Interviewer: The target is a cysteine dioxygenase family protein from Actinomycetota: MSLTTAELERFVASLAAAPELWHDHVRHQNDARVYEQIWDGDDVNAWVICWSEDQDTGFHDHDQSAAAIAVISGSVREDRLRLDGEPRSQWFGPGATLTVAPVAIHRVLHAGAGPAVTIHAYSPPLTRTGAYRLGPDGELERESLPFEEELRIEPARA

The starting design is a 63-residue minibinder: RKAFEDVLEEFRRALERNPGASQLVRLVYRMFKREFARLQGAPDATMAEGTRHFRGVLNELRQ

Co-folded model of the target and the binder:
Amino acid sequence: MSLTTAELERFVASLAAAPELWHDHVRHQNDARVYEQIWDGDDVNAWVICWSEDQDTGFHDHDQSAAAIAVISGSVREDRLRLDGEPRSQWFGPGATLTVAPVAIHRVLHAGAGPAVTIHAYSPPLTRTGAYRLGPDGELERESLPFEEELRIEPARA
Amino acid sequence: RKAFEDVLEEFRRALERNPGASQLVRLVYRMFKREFARLQGAPDATMAEGTRHFRGVLNELRQ
Repeated sequence: MSLTTAELERFVASLAAAPELWHDHVRHQNDARVYEQIWDGDDVNAWVICWSEDQDTGFHDHDQSAAAIAVISGSVREDRLRLDGEPRSQWFGPGATLTVAPVAIHRVLHAGAGPAVTIHAYSPPLTRTGAYRLGPDGELERESLPFEEELRIEPARA
Repeated sequence: RKAFEDVLEEFRRALERNPGASQLVRLVYRMFKREFARLQGAPDATMAEGTRHFRGVLNELRQ
């Protein structure tokens, strides 16, 4: 089973409004994003993610899962691929939500001054992502990674 | 196979209509071409799954 995009956006907003689920996990470090799974259901899973300067996800997709992201504190930037120019950048601050369709290619980065905290929910529950990188021949490669590896793009928790 | 070729042609034409597309988007197109070639011997269901995925990516890029 999966949630519709509208249901998923409402769900992530409800998690943001329930700090008892995530506030004890909020910590920041310079080496890597801090993250914790806060929901593990049959139709949806979710994480809290804590961002310091220079932390980003790299370009990726969520395979066949849709995503919704709520910003708790601080700011993040999303870059999304598009046909008619360079990737579209949008900035999101506290109280904002955004949704990501299945297969859409994007990245999320820390923005602004000071630490940021976001909640990310996925439906169907996320298990693998597609990571995009340049191969040795200059061509783009998509590598399927367990979701935990995507969260560890920064080296401190490898 | 013909549906996958249709997606590739749609993507090619979209790039011609959008000369300002980023290099990364152009590399996505080249990646789709390689995947089509790789899937030529694959079962029909595998080809259909690939076609559906790549059509989804193209649709999202048009947003």

How does it sit?

Designer: Every structure and outcome here is computed, and none is measured. On the binder's third helix, L61 lies against target L81, R82 and L83, with a backbone hydrogen bond to L83, while E60 rests on target A101 and A104. On its second helix, L24 nestles among target F59, L81 and L140, and the binder's R30 and R34 form salt bridges with target E139.

Interviewer: Each round alters the parent, the best binder so far. What does S22R+R30A+E60R do?

Designer: It comes out far behind in the prediction, with no reliable placement. R30A removes a salt bridge to target E139, while arginines replace the residues touching target E86, A101 and A104. Any of these could be responsible.

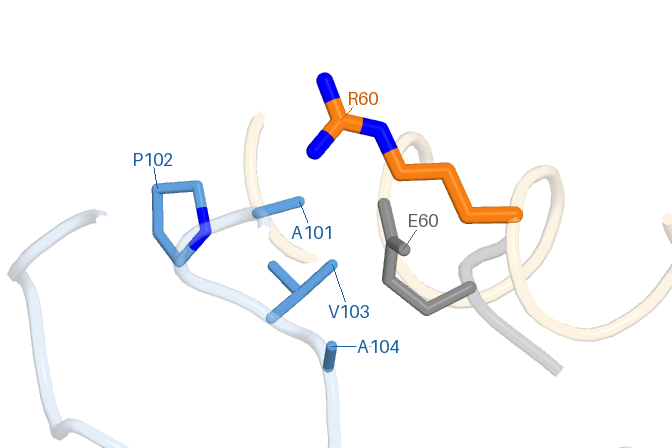
E60R beside target A101, P102, V103 and A104, with the old side chain gray, the new one orange and target residues blue. Throughout, dashed lines are the polar contacts of just the one model drawn; only those that persist from model to model count as bonds in the text.

Interviewer: And H53L+R62V?

Designer: It finishes about level, so the parent stays. Leucine loses histidine's hydrogen bond to target Q64, keeps target V103 and reaches target R142. Valine only grazes target L83, but binder V25 now meets that residue, so gains and losses may cancel.

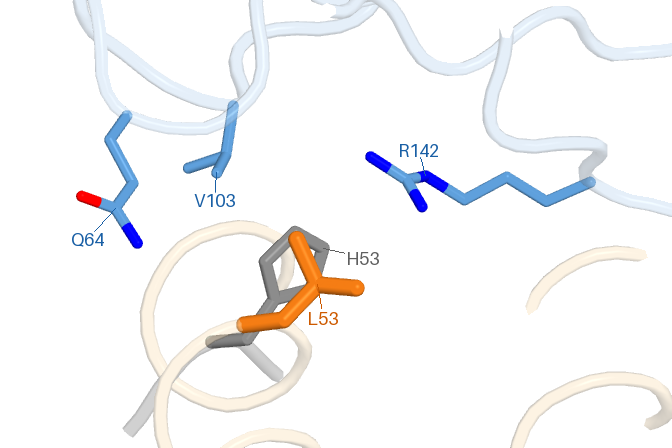
H53L with target Q64, V103 and R142.

Interviewer: What about R55Q+R62Q?

Designer: That comes out ahead and becomes the parent. Binder position 55 has no lasting target contact either way, and Q62 leans on target L83 as arginine does. The pair removes positive charge, but the contacts don't explain the gain.

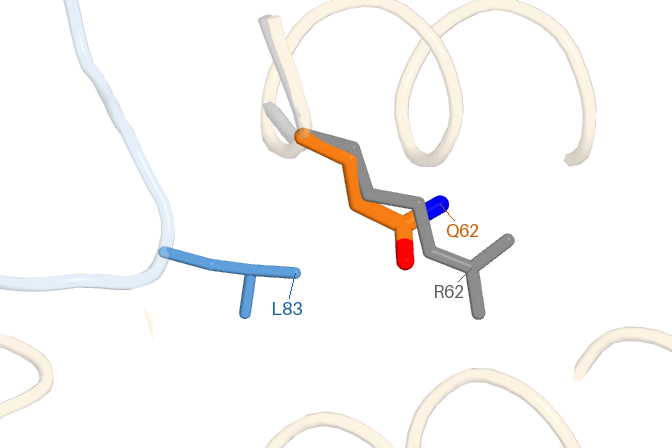
R62Q next to target L83.

Interviewer: How does V28K+E60L fare?

Designer: It falls far behind, and its position on the target is uncertain. The parent's V28 sits at the edge of target L81, I105 and L140, greasy surroundings that may suit a charged lysine poorly. E60L could also be to blame.

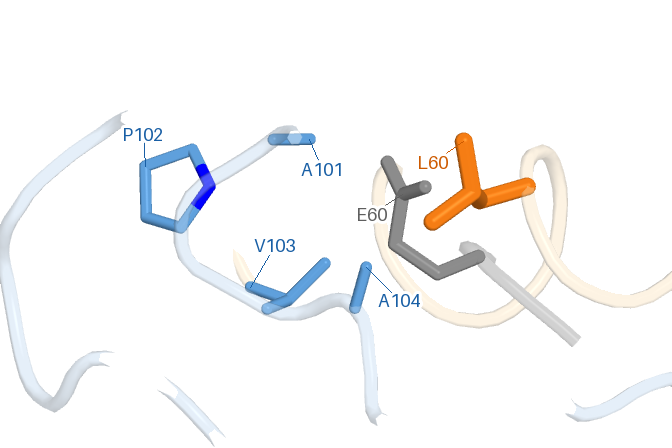
E60L beside target A101, P102, V103 and A104.

Interviewer: And S22N alone?

Designer: The prediction puts it behind. Serine, in a binder loop, touches target E86, while asparagine hydrogen-bonds to that residue and reaches target P87. Those added contacts don't account for the loss, though an exposed hydrogen bond often earns little because water competes for it.

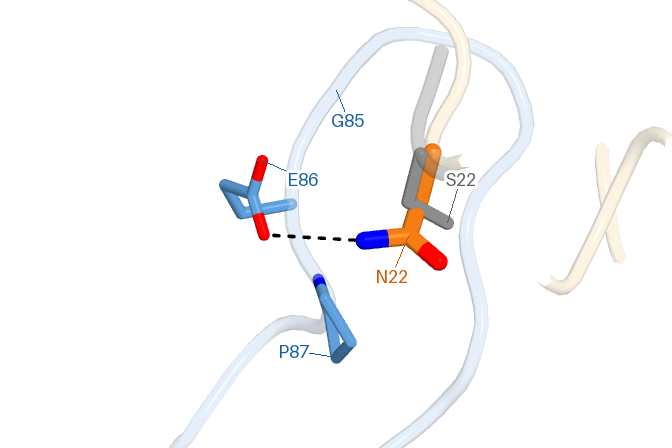
S22N with target G85, E86 and P87.

Interviewer: What happens with H53M?

Designer: It comes out ahead and is carried forward. Methionine gives up the hydrogen bond to target Q64 and the contact with target V103, and lies against target R142. Its flexible chain may fit well along arginine's hydrocarbon stem. Leucine reaches there too, with no net gain alongside R62V, so that contact is no guarantee.

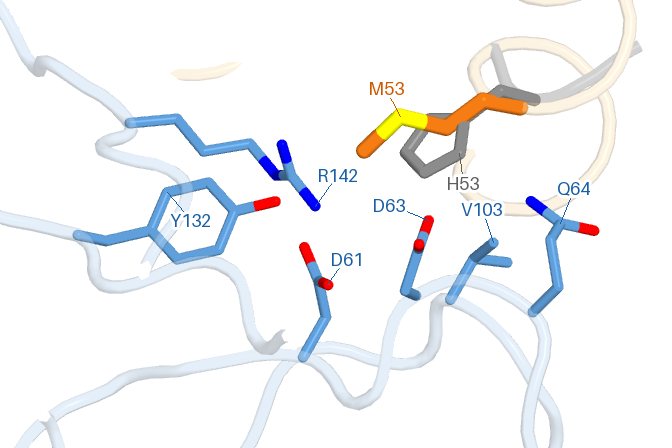
H53M among target D61, D63, Q64, V103, Y132 and R142.

Interviewer: What about R30N+E60L?

Designer: This one lands far behind. Short, neutral asparagine loses the salt bridge to target E139. Leucine keeps target A101 and A104 and adds target V103, but elsewhere the binder lets go of target D84, and its Q62 leaves target L83. The lost charge pair is a plausible cause, though it isn't isolated.

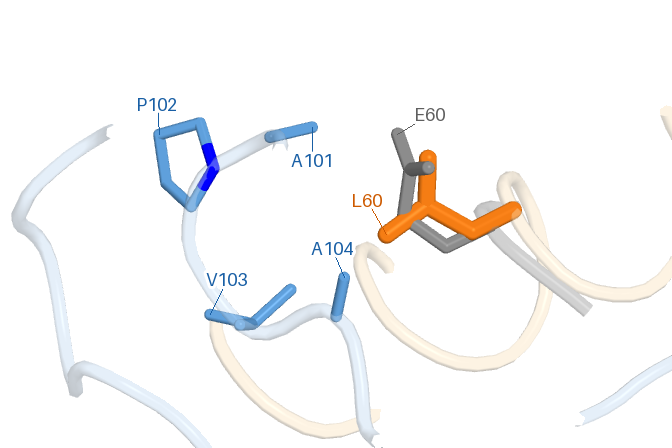
E60L against target A101, P102, V103 and A104.

Interviewer: And E60L+Q62F?

Designer: It trails the parent by a wide margin. Leucine again adds target V103, and phenylalanine rests on target L83 as glutamine does, so the contacts offer little explanation. Every variant replacing binder E60 so far does badly, which suggests glutamate matters, although it never changes alone.

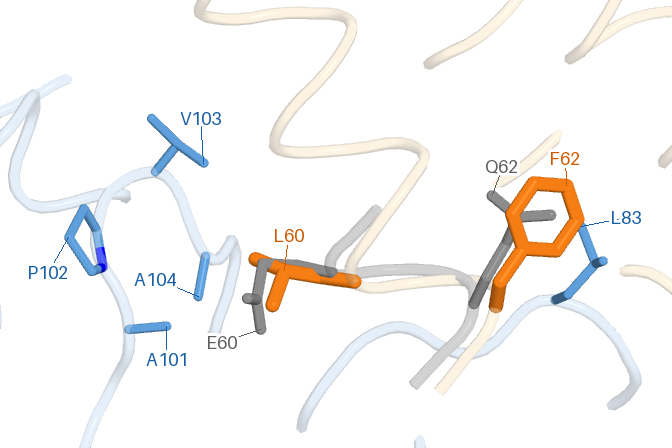
E60L+Q62F with target L83, A101, P102, V103 and A104.

Interviewer: How does A14W+L24Y do?

Designer: It comes out far behind. Tryptophan makes fuller contact with target L83 than alanine does. Tyrosine keeps target L81 but trades target F59 and L140 for P87. I infer that the larger, polar-tipped ring fits leucine's hydrophobic niche poorly, though tryptophan may contribute.

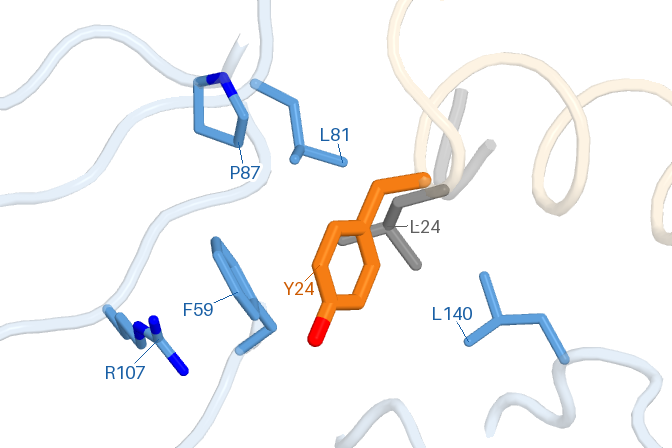
L24Y among target F59, L81, P87, R107 and L140.

Interviewer: What of G41D+Q62A?

Designer: That ends up behind. Alanine scarcely reaches target L83, which glutamine lies against. Binder position 41 makes no steady target contact either way, but replacing a loop glycine can strain a backbone, so either substitution might matter.

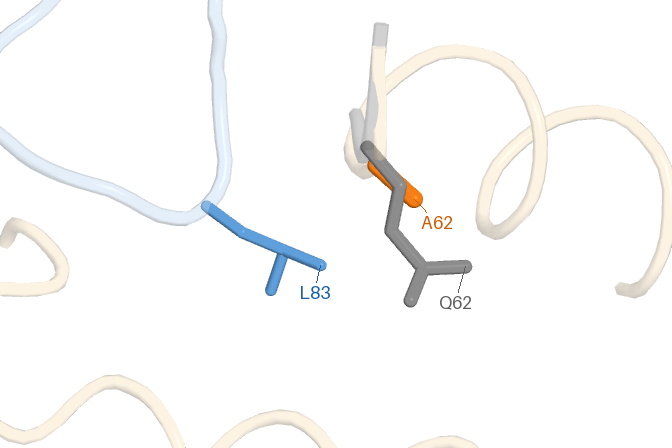
Q62A next to target L83.

Interviewer: And P43D+V57T?

Designer: The parent stays ahead in the prediction. Valine rests on target V103, whereas threonine hydrogen-bonds to that residue's backbone and touches target I105. Burying a hydroxyl may cost more than the bond returns. Binder position 43 stays off the target, though losing proline could loosen its loop.

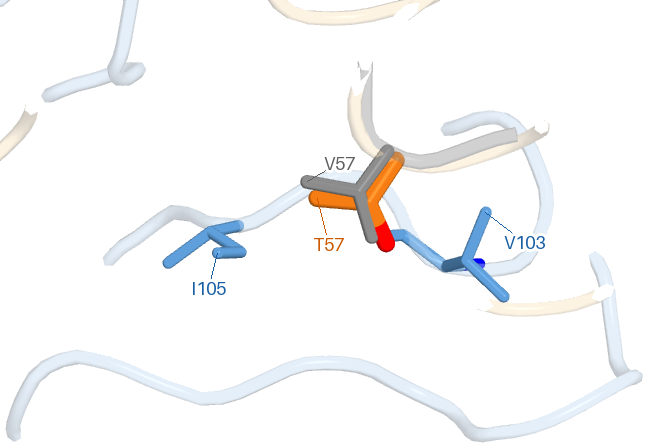
V57T with target V103 and I105.

Interviewer: What does A14L+V25W+L61Y give?

Designer: A design far behind the parent, with no trustworthy bound arrangement. In the parent, A14 and V25 skim target L83, and binder L61 sits firmly against it. Enlarging all three probably overcrowds that spot.

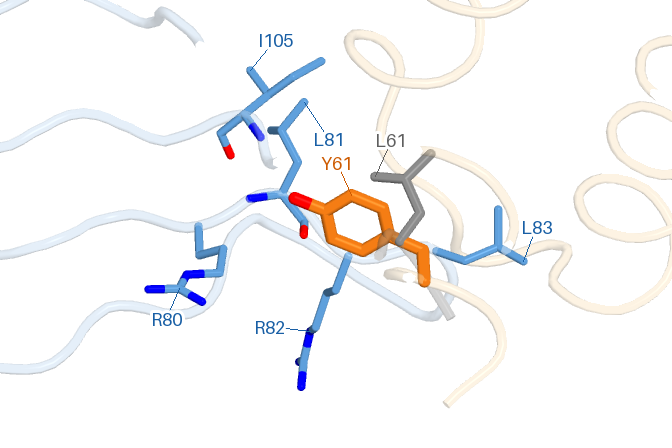
L61Y laid onto the parent's pose, with target R80, L81, R82, L83 and I105.

Interviewer: And F11V+N18A+L61Y?

Designer: It also comes out far behind, and cannot be placed with confidence. Here tyrosine comes with smaller neighbours: binder F11, which brushes target L83, and binder N18, which meets target L83 and D84, both shrink. That doesn't rescue it, and may remove useful support.

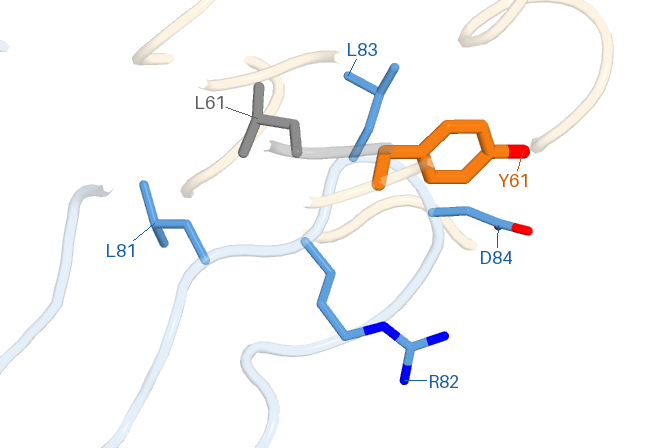
L61Y beside target L81, R82, L83 and D84.

Interviewer: How about A21D+L24I+L61F?

Designer: It drops far behind, with no dependable pose. Both binder leucines touching target L81 change shape, and a charge arrives near target L83 and G85. Staying hydrophobic may not be enough at those leucines, but the aspartate clouds that reading.

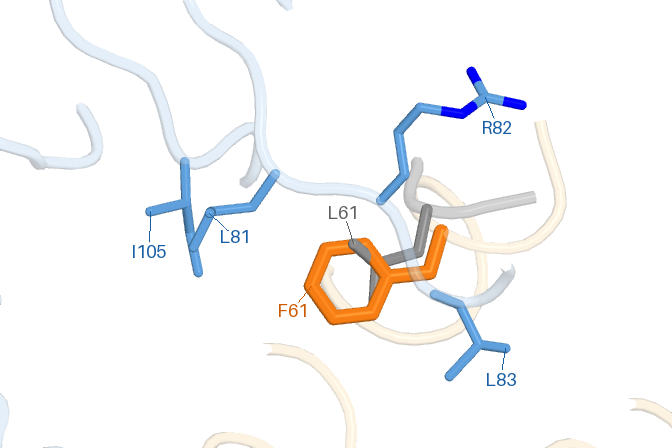
L61F with target L81, R82, L83 and I105.

Interviewer: What happens with L24K+V28F+V57I?

Designer: The prediction leaves it far behind. Lysine keeps target F59 and L81 but loses target L140. Phenylalanine spreads over target I105, Y132 and L140, isoleucine shifts from target V103 to I105, and binder E60 slips off target A101. A charge in the hydrophobic niche plausibly outweighs the added packing.

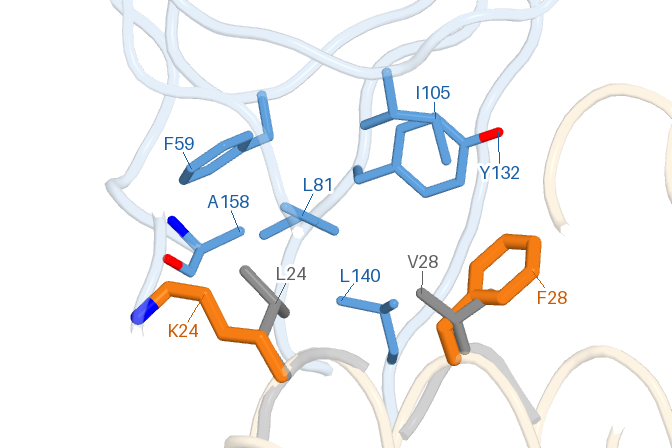
L24K+V28F among target F59, L81, I105, Y132 and L140.

Interviewer: And S22Q+L27R+L61T?

Designer: It finishes far behind, without a convincing docked position. Arginine puts a charge where leucine covers target L140, threonine offers less hydrophobic surface to target L81 and L83, and glutamine adds bulk beside target E86. Each could hurt.

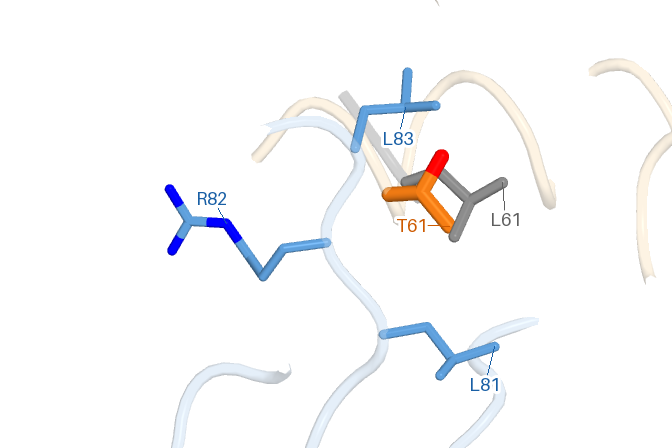
L61T beside target L81, R82 and L83.

Interviewer: What about D44E+M53H+F54A?

Designer: It comes out ahead and becomes the parent. The restored histidine touches target V103 as well as R142, while binder positions 44 and 54 have no steady target contact before or after. Binder V25 gains target L81 and binder V28 gains target I105, although binder M31 loses target L140, E141 and R142. Removing phenylalanine may let the helices settle differently, but no single substitution can take the credit.

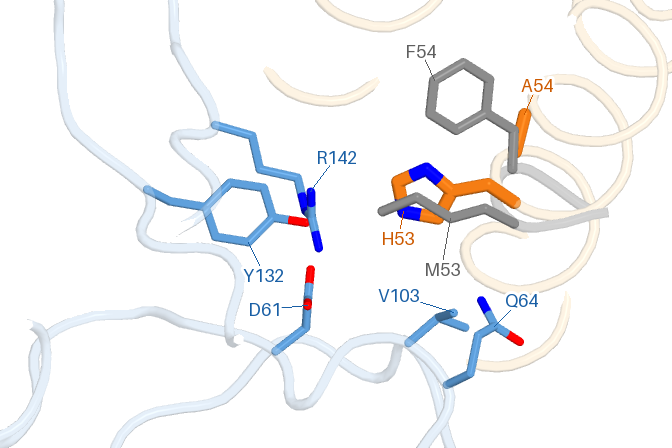
M53H+F54A with target D61, Q64, V103, Y132 and R142.

Interviewer: Which design is best overall?

Designer: That one, which carries D44E+F54A+R55Q+R62Q relative to the start. It comes out far ahead of the start in the prediction, with a confidently modelled interface: RKAFEDVLEEFRRALERNPGASQLVRLVYRMFKREFARLQGAPEATMAEGTRHAQGVLNELQQ

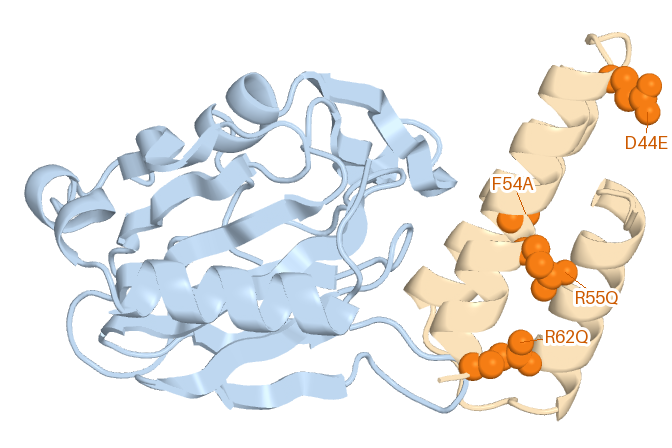
The final complex, with the target pale blue, the binder pale orange and side chains that differ from the start as orange spheres.

Interviewer: So what does this target want from a binder?

Designer: The predictions favor a hydrophobic centre of moderately sized side chains. Binder L24 fits among target F59, L81 and L140, and binder L61 lies along target L81 to L83, with its backbone hydrogen bond. Around them, the binder's A14, L15, V25, L27, V28 and V57 cover target L81, L83, V103, I105 and L140.

At the rim, they favor arginines at binder positions 30 and 34 facing target E139, glutamate at 60 by target A101 and A104, a small serine at 22, and glutamine at 62 on target L83. Binder position 53 takes methionine or histidine against target R142, depending on its neighbours.

They disfavor aromatics or threonine at binder position 61, tyrosine at 24, positive charges at 24, 27 or 28, and loss of binder R30 or E60. Those warnings come from combined substitutions, so they are firmer as a pattern than for any one residue.